# Reading the interface between a minibinder and a Halococcus TrmB domain

The target was a Halococcus protein containing a TrmB transcription regulator N-terminal domain: MHPSIHMELPGGCFGPVPDRDQQEDEAGDAALRLAEYEEVIDDSGPDLREMLCLFFGVKGADLEVYLALLDIPYATTLELAERAEKDQSNINKRLSNLRDANLAARQSRKQENGGYEYRYYGRPLTETVQWLNQQVESWSDDIH

The starting design was a 66-residue minibinder: SSKYLRIMLVGARYMLENVKGNEDLKRRLRSIIRKLERHIAAGETSPEVMAEFFEAAIEFIRLERQ

Predicted structure:
């Protein structure tokens, strides 16, 4: 039996887009990283994982867990550990990083035995892309 | 502006050249490439094409794991 979910599905769980002032600082840093990546991509060919890390602002280990969250919404750390082939301690660290980056959220769910467990879900790709599209437009306006 | 689209275009072309045995993904990548070329020429961005690219990239990465 599935317990009742106490909060709404994704779309409303993630915070707003950062302030314009913060976006200016982040846009400058991101534009510099993109310019550096563009310079090397033609010489050695693309590394798709590195490309995704660049766009999403995360590191490779965090990216793998984000990808797993996109596959199995409402996942426990055990389910994620099995999917990613990592131990739960590693998964907890990745989830903490993803939550800090606003790419993952969690909710508590009361189990039938009276305990609680956290279940995690990834920011929907559509929302992530919309946020990135706003950043791209900001980066174009602010780059000199 | 076009820096992100150009990076995505290079990635999409790489994926199309390297995907094996997945004709559905190849069709999606050809469509993505055409859309990216159009948007670059027009100086436009498109959240829809960006989403298509990231979904294709994620699928390609998963196929590499197999």
């Amino acid at each position: 039996m599935h317990p009742s979910i106490h909060m709404e599905l994704p779309g409303g769980c993630f915070g707003p887009v950062p302030d314009r002032d913060q976006q200016e600082d982040e846009a400058g840093d991101a534009a510099l990283r993109l310019a550096e990546y563009e310079e090397v991509i033609d010489d050695s060919g693309p590394d798709l994982r590195e490309m995704l890390c660049l766009f999403f602002g995360v590191k490779g280990a965090d990216l793998e867990v984000y990808l797993a969250l996109l596959d199995i919404p409402y996942a426990t750390t055990l389910e994620l550990a099995e999917r990613a082939e990592k131990d739960q301690s590693n998964i907890n660290k990745r989830l903490s990083n993803l939550r800090d980056a606003n790419l993952a959220a969690r909710q508590s769910r009361k189990q039938e035995n009276g305990g609680y467990e956290y279940r995690y879900y990834g920011r929907p790709l559509t929302e992530t892309v919309q946020w990135l599209n706003q950043q791209v437009e900001s980066w174009s306006d602010d780059i000199h | 502006s076009s820096k992100y689209l150009r990076i995505m275009l290079v990635g999409a072309r790489y994926m199309l050249e390297n995907v094996k045995g997945n004709e559905d993904l190849k069709r999606r990548l050809r469509s993505i490439i055409r859309k990216l070329e159009r948007h670059i020429a027009a100086g436009e961005t498109s959240p829809e094409v960006m989403a298509e690219f990231f979904e294709a990239a994620i699928e390609f990465i998963r196929l590499e794991r197999q």

The site was a largely hydrophobic surface formed by target residues L48, M51, L52, F55, F56, L67, L125, V129, L132 and V136. Around it lay the target's loop from I41 to P46 and charged residues such as E38, R49, D71 and D141. The binder met this surface with its first and third helices.

Every structure and outcome here was computed, not measured. Each candidate was built on the best design so far, the incumbent, and compared with it.

## 1. Y4→K

The Y4→K mutant was predicted to bind the target less avidly than the incumbent. The binder's tyrosine, on helix 1, had rested against target L34, F55, V136 and W139. Lysine kept only L34 and V136, and binder I7 and F54 also lost contacts with target phenylalanines. A charged tip probably suited this greasy patch poorly, so tyrosine stayed.

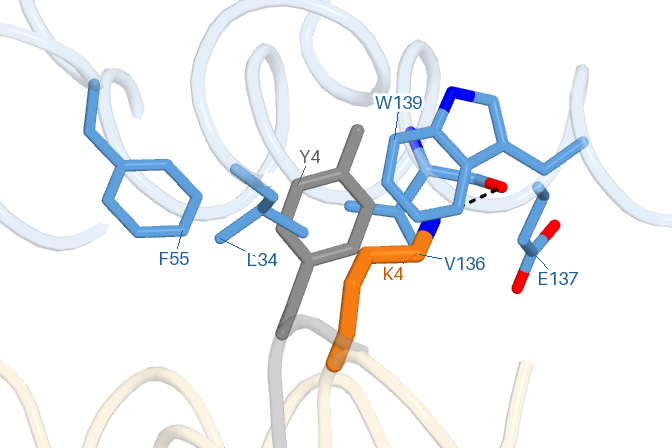
Y4→K beside target L34, F55, V136 and W139, with the old side chain gray, the new one orange and target residues blue. Here and below, any dashes link polar atoms that lie close in one sampled model; the description keeps to bonds found in a majority of the models.

## 2. K3→R

Relative to the incumbent, K3→R made for a better predicted binder. The binder's lysine had only grazed target A35 and E38. Arginine lay along L34 and A35 and formed salt bridges with both E38 and D141, although binder Y4 gave up target L34 and W139. The broad guanidinium group seemed well suited to spanning these acids, and the candidate became the incumbent.

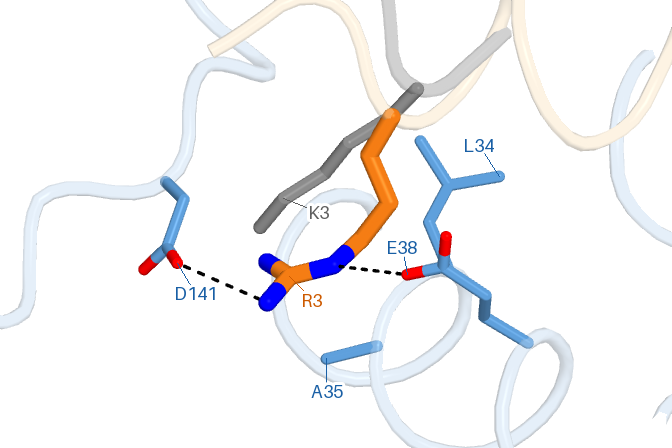
K3→R with target L34, A35, E38 and D141.

## 3. A51→I/F54→V/I58→S

The A51→I/F54→V/I58→S variant was predicted to bind far worse, and it could not be placed reliably on the target. All three positions lay on binder helix 3. F54 had nestled among target L52, F55, F56, L125, V129 and L132, I58 had touched L67 and L125, and A51 had skimmed V129. Removing hydrophobic bulk while enlarging the alanine may have spoiled the fit, but the effects could not be separated.

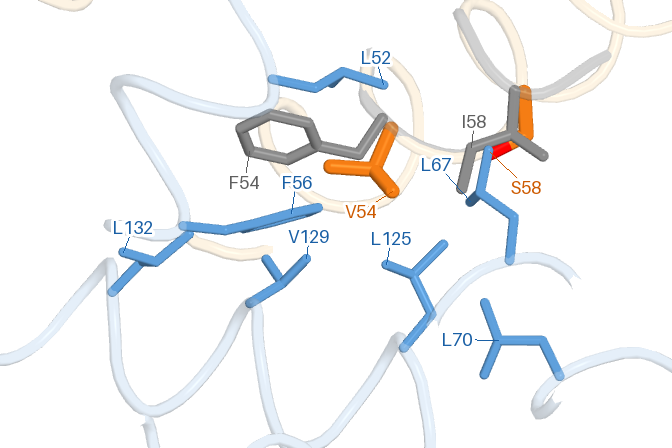
F54→V and I58→S laid onto the earlier design's pose, near target L52, F56, L67 and L125.

## 4. I58→W

Grafting I58→W onto the incumbent loosened its predicted grip. The binder's isoleucine had linked target L67 and L125, whereas tryptophan kept L67 and turned to L70 and D71. Several contacts appeared elsewhere, while binder Y14 lost target L48. The large ring perhaps fitted less neatly despite touching more of the surface, and isoleucine was retained.

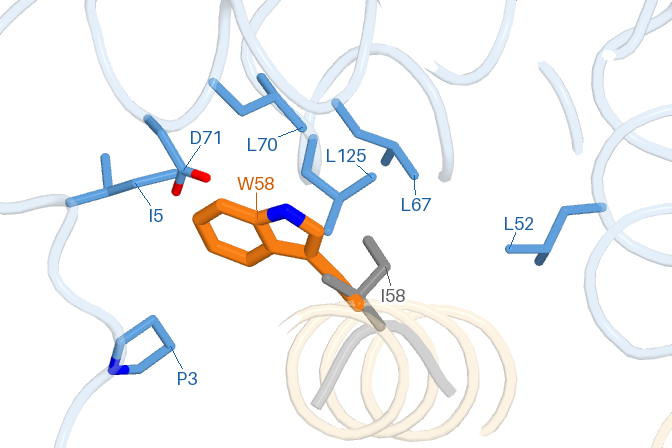
I58→W with target L67, L70, D71 and L125.

## 5. S2→N

If tested, S2→N was expected to come out level with the incumbent. Neither serine nor asparagine made lasting contact with the target from the binder's N-terminal loop. A polar exchange there presumably had little to act on, and it was not kept.

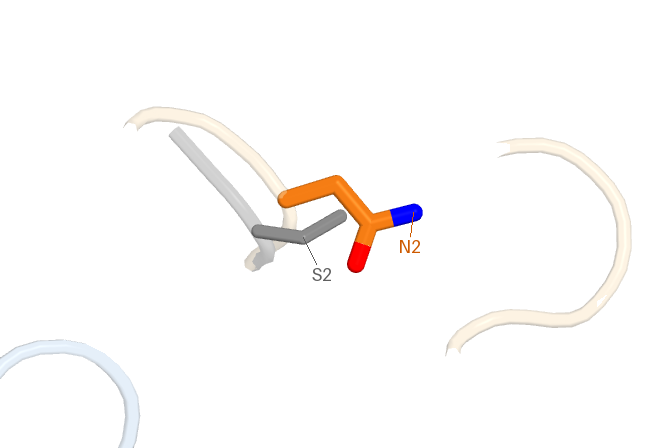
S2→N, with no target residue near enough to draw.

## 6. Y4→M/V10→I/P47→E

The Y4→M/V10→I/P47→E mutant was predicted to bind more avidly than the incumbent. On binder helix 1, methionine kept the tyrosine's contacts with target F55 and V136 and added L132, while isoleucine extended the valine's reach from target I41 and P46 to D43. On helix 3, glutamate touched target Q130 as well as N133.

Binder T45 also gained a hydrogen bond to target N133, and binder Y14 exchanged target L48 for G45. Each new side chain reached a little further, so none could take sole credit. All three were carried forward.

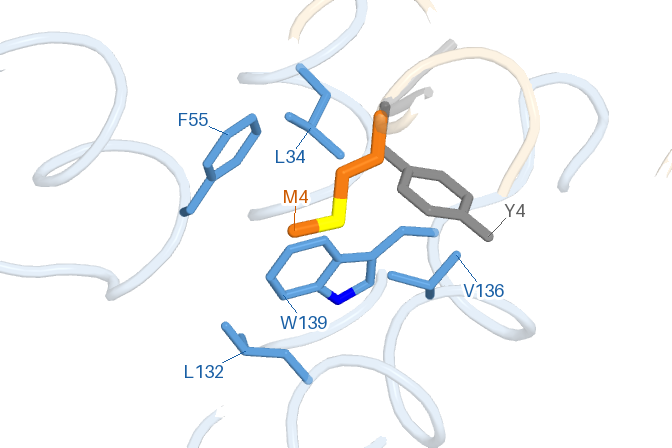
Y4→M with target L34, F55, L132, V136 and W139.

## 7. E47→N/A51→T/A57→D

Relative to the incumbent, E47→N/A51→T/A57→D made for a much poorer predicted binder, with no dependable placement. Binder E47 had met target Q130 and N133, while the alanines at 51 and 57 had sat against target V129 and L52, respectively. Pressing polar groups onto those hydrocarbons, especially a charged aspartate, was a plausible cause, though none was tested alone.

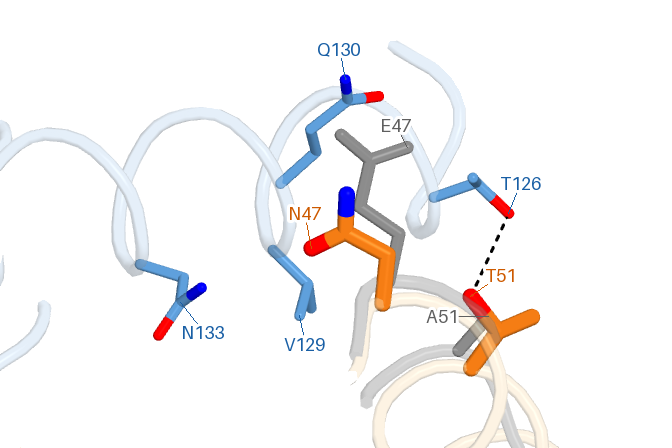
E47→N and A51→T with target T126, V129, Q130 and N133.

## 8. I10→V/E47→K/F60→A

The I10→V/E47→K/F60→A variant was predicted to bind worse. Binder position 10 lost target D43, position 47 lost target Q130, and alanine at 60 scarcely reached target L48, where phenylalanine had rested. Binder I7 picked up target L34, but the thinner coverage at the substituted sites probably outweighed it. The incumbent stood.

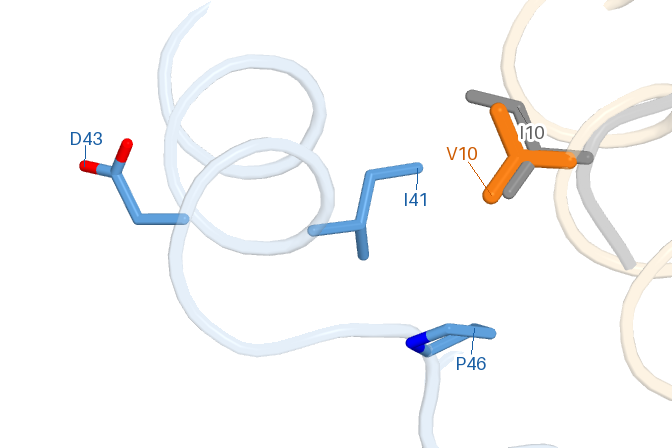
I10→V with target I41, D43 and P46.

## 9. R3→Q/M4→S/E47→Q

Grafting R3→Q/M4→S/E47→Q onto the incumbent weakened its modelled hold. At binder position 3, the salt bridge to target E38 became a hydrogen bond, and contact with A35 disappeared. Serine at 4 kept target F55 but missed L132 and V136, while glutamine at 47 lost target N133. The result was consistent with a need for charge at 3 and hydrophobic reach at 4, without isolating either.

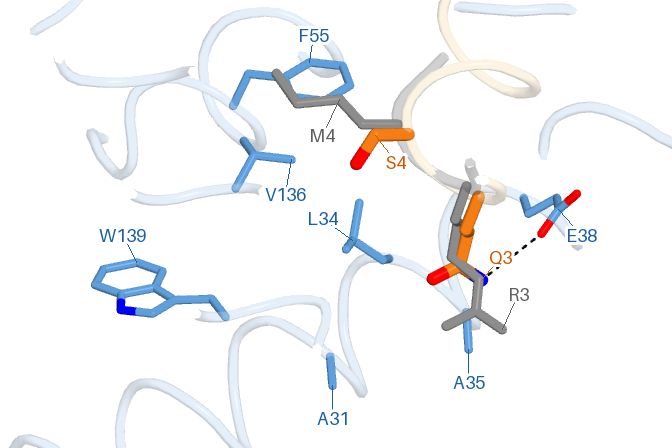
R3→Q and M4→S with target L34, A35, E38, F55 and V136.

## 10. G11→S/M15→Y/T45→E

If tested, G11→S/M15→Y/T45→E was expected to fall behind the incumbent. Serine at binder position 11 made only glancing contact, as glycine had. Tyrosine at 15 kept target L48 and added hydrogen bonds to the backbone of P46 and L48, but binder I10 and Y14 lost some of their hold on the nearby target loop.

Meanwhile, glutamate at binder position 45 gave up threonine's hydrogen bond to target N133 and approached the like-charged E137. Repulsion and poorer loop packing may have outweighed the new bonds.

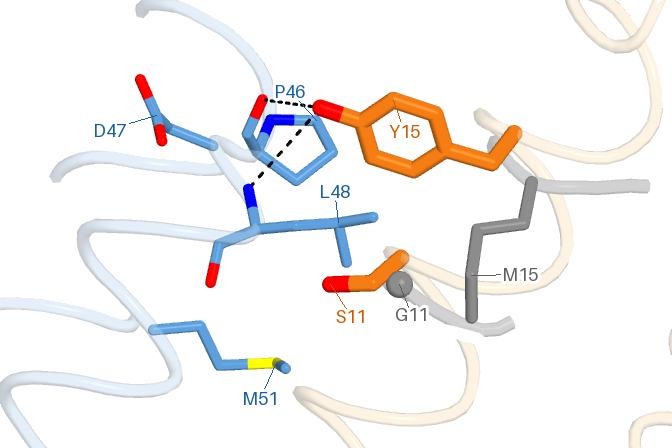
M15→Y and G11→S with target P46, D47, L48 and M51.

## 11. E17→K

The E17→K mutant was predicted to bind about as avidly as the incumbent. This position on binder helix 1 had no persistent target contact with either side chain, which probably explained why reversing its charge mattered so little. Glutamate stayed.

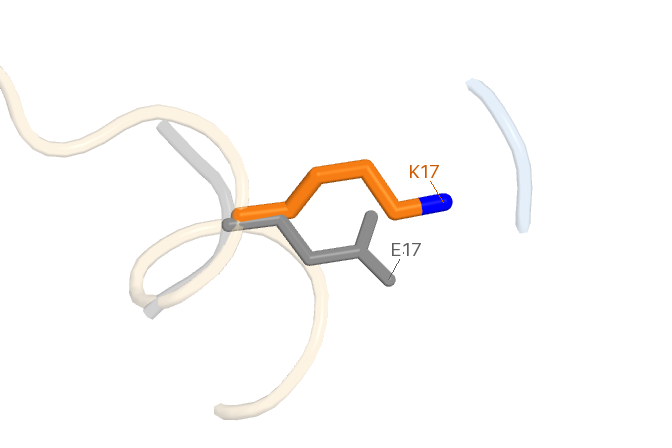
E17→K, with no target residue close enough to show.

## 12. F60→I

Relative to the incumbent, F60→I gave an equivalent predicted binder. On binder helix 3, isoleucine covered target L48 as phenylalanine had, with some contacts rearranged elsewhere. A sizeable hydrophobic side chain apparently sufficed here, aromatic or not. With no clear gain, the phenylalanine remained.

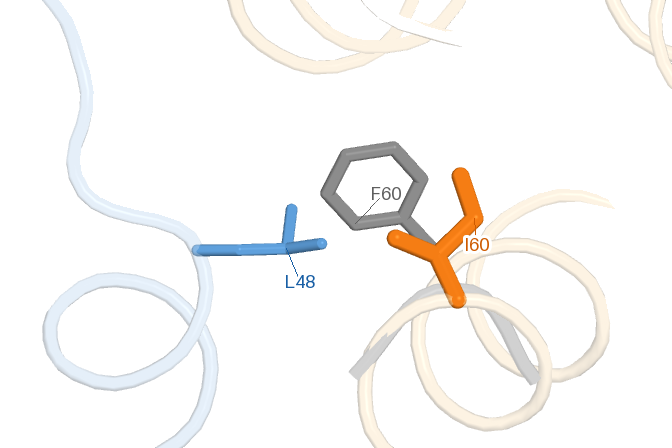
F60→I beside target L48.

## 13. R6→Y/Y14→Q/R27→E

The R6→Y/Y14→Q/R27→E variant was predicted to bind much worse, and the binder shifted on the target. Binder position 6 lost its salt bridge to target E38, as did the unchanged R3. Binder Y14 had lain across target S44, G45 and P46, whereas glutamine offered only a hydrogen bond to the S44 backbone.

Position 27, on binder helix 2, stayed clear of the target, and the shift left binder E47 near target E137, another acid. Losing both the charge pairing and the loop packing probably unsettled helix 1.

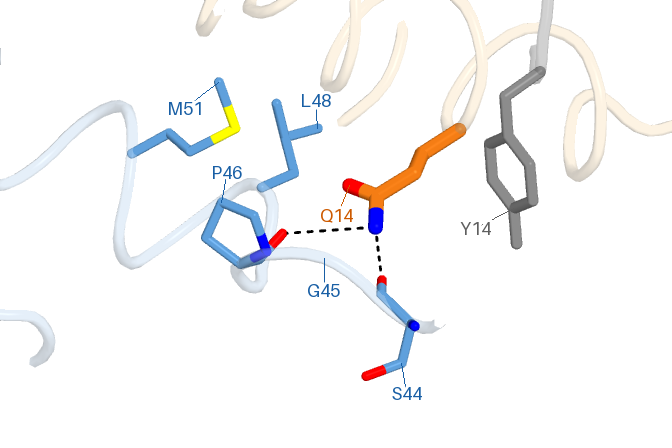
Y14→Q with target S44, G45, P46, L48 and M51.

## 14. S2→N/F53→Y/R62→E

Grafting S2→N/F53→Y/R62→E onto the incumbent greatly loosened its predicted grip, leaving no trustworthy model of the complex. S2→N had been neutral alone, which pointed to the other substitutions. Binder R62 had formed a salt bridge with target D71 and a hydrogen bond to the L67 backbone, and glutamate would be expected to forfeit both and repel D71. Binder F53 had touched target M51, where an added hydroxyl might also have been costly.

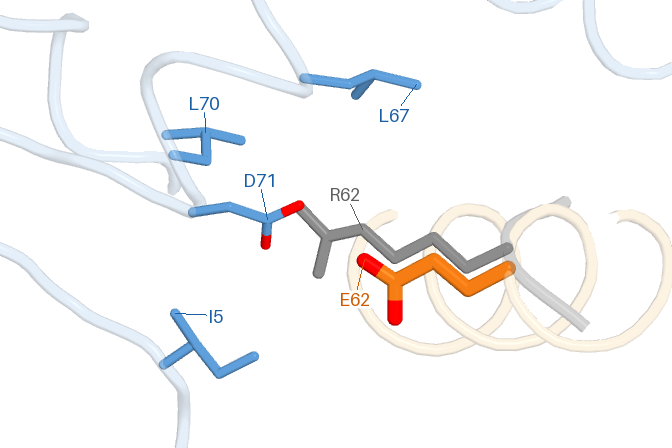
R62→E laid onto the earlier design's pose, near target L67, L70 and D71.

## 15. M4→Q/I7→A/E55→T

If tested, M4→Q/I7→A/E55→T was expected to finish far behind the incumbent, and its position on the target was uncertain. Binder M4 had covered target F55, L132 and V136, and binder I7 had lain against target Y37, E38, M51 and F55. Binder E55 had merely brushed target L125. Making position 4 polar while shortening position 7 probably stripped helix 1 of much of its hydrophobic footing.

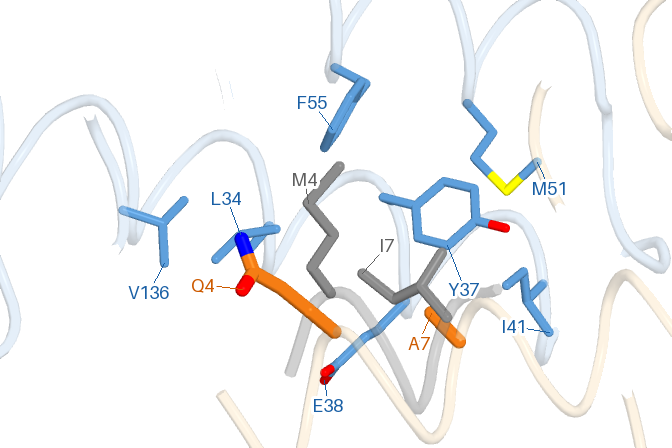
I7→A and M4→Q with target Y37, E38, M51, F55 and V136.

## 16. Y14→E

The Y14→E mutant was predicted to bind far less avidly than the incumbent. Of the target loop residues S44, G45 and P46, glutamate retained only P46. Binder I10, F53 and R62 also lost contacts, despite gains at binder A57 and I61.

This single substitution showed how sensitive position 14 was. Together with the earlier glutamine, it suggested that the loop favored a broad ring over a flexible polar chain. Tyrosine was kept.

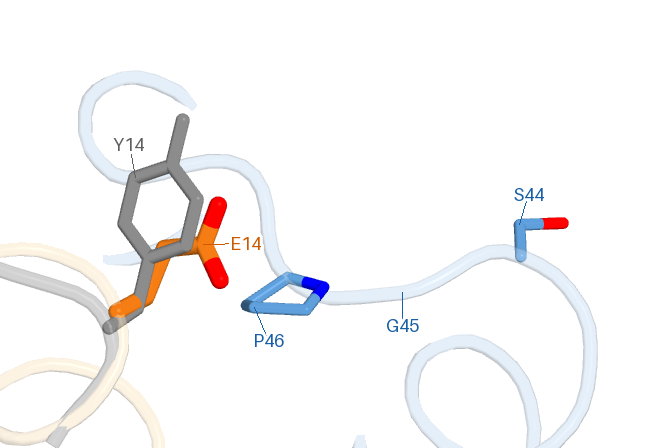
Y14→E with target S44, G45 and P46.

## 17. S1→P/F54→L/E64→F

Relative to the incumbent, S1→P/F54→L/E64→F made for a far poorer predicted binder that found no convincing placement. Binder S1 had only grazed target V136 and S140, and binder E64 had been marginally in touch with target R49. Binder F54 had been the most embedded of the three, in the pocket around target F56 and L125. Leucine might have fitted differently there, or removing the acid near R49 might have hurt, but the contacts did not settle it.

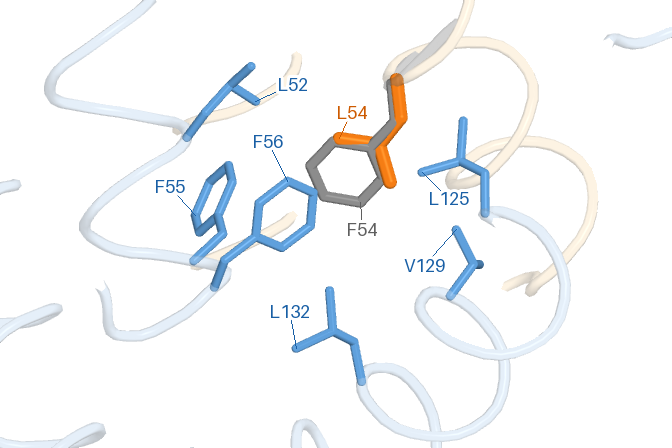
F54→L laid onto the earlier design's pose, among target L52, F55, F56, L125, V129 and L132.

## 18. L5→F/I33→V/F54→I

The L5→F/I33→V/F54→I variant was predicted to bind better. Binder positions 5 and 33 had no steady contact with the target before or after. Isoleucine at 54 kept target F56, L125 and V129 but released L52, F55 and L132. Elsewhere, binder Y14 regained target L48, and binder T45 and M50 reached target V136, although T45 lost its hydrogen bond to N133.

The smaller side chain may have let the binder settle differently, but the contacts did not explain why this candidate gained when those carrying valine or leucine at 54 had not. Each had included other substitutions, and positions 5 and 33 could have acted through the binder's own fold. All three changes entered the incumbent.

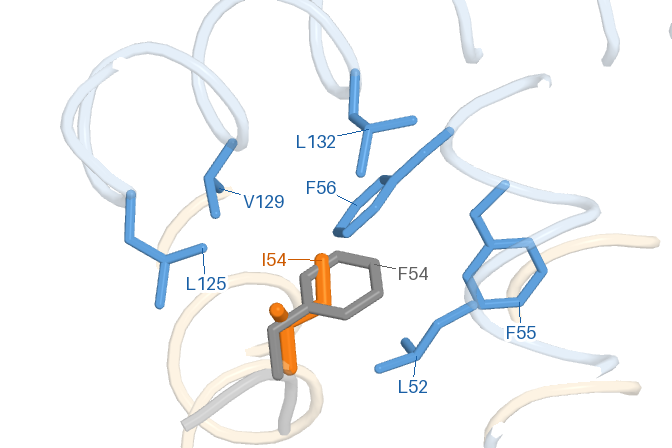
F54→I among target L52, F55, F56, L125, V129 and L132.

## 19. A57→V

Grafting A57→V onto the incumbent left its predicted grip essentially unchanged. Valine touched target L52 as alanine had. Binder I54 gained L52 too, while binder T45 and M50 lost target V136. There appeared to be room for a slightly larger nonpolar group but no net benefit, so alanine stayed.

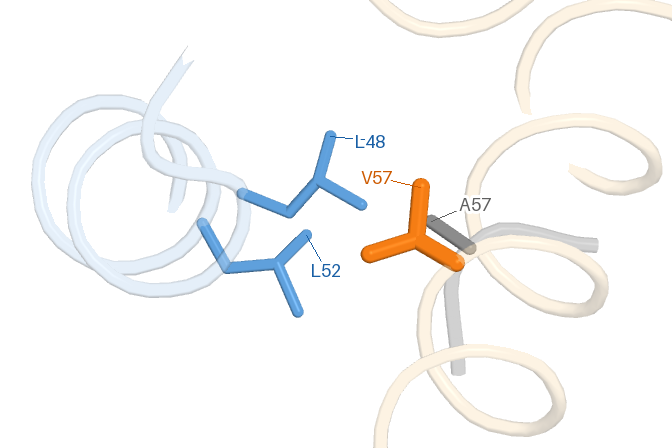
A57→V with target L48 and L52.

## The design that emerged

The best design overall was candidate 18: SSRMFRIMLIGARYMLENVKGNEDLKRRLRSIVRKLERHIAAGETSEEVMAEFIEAAIEFIRLERQ

It carried K3→R/Y4→M/L5→F/V10→I/I33→V/P47→E/F54→I. It was predicted to bind far better than the starting design, and its interface was modelled with confidence.

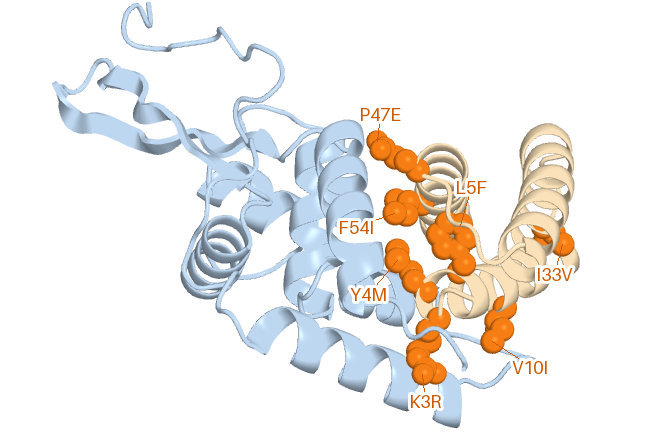
The whole final complex, with the target pale blue, the binder pale orange and side chains that differ from the start as orange spheres.

## What the predictions favored

On binder helix 1, the predictions favored arginine at 3, paired with target E38 and D141 and accompanied by R6 at E38. They favored hydrophobic side chains at 4, 7 and 8 over target F55, isoleucine at 10 beside target I41, and tyrosine at 14 across the target's S44 to P46 loop. The evidence was most direct for positions 3, 4 and 14, each of which was changed alone.

On binder helix 3, they favored a nonpolar face of M50, F53, I54, I58 and I61, with small nonpolar residues at 51 and 57 and a sizeable hydrophobic one at 60. At the ends of that face, binder E47 met target Q130 and N133, and binder R62 paired with target D71. Most of these preferences rested on grouped substitutions or modelled contacts and were less certain.

The changes to avoid were charged or polar groups on the hydrophobic patches, loss of the ring at binder position 14, and tryptophan at 58. Acids at binder positions 45 and 62, facing target E137 and D71, were also suspect. Throughout, the predictions favored side chains that matched the local shape and charge, and extra contacts alone did not assure a gain.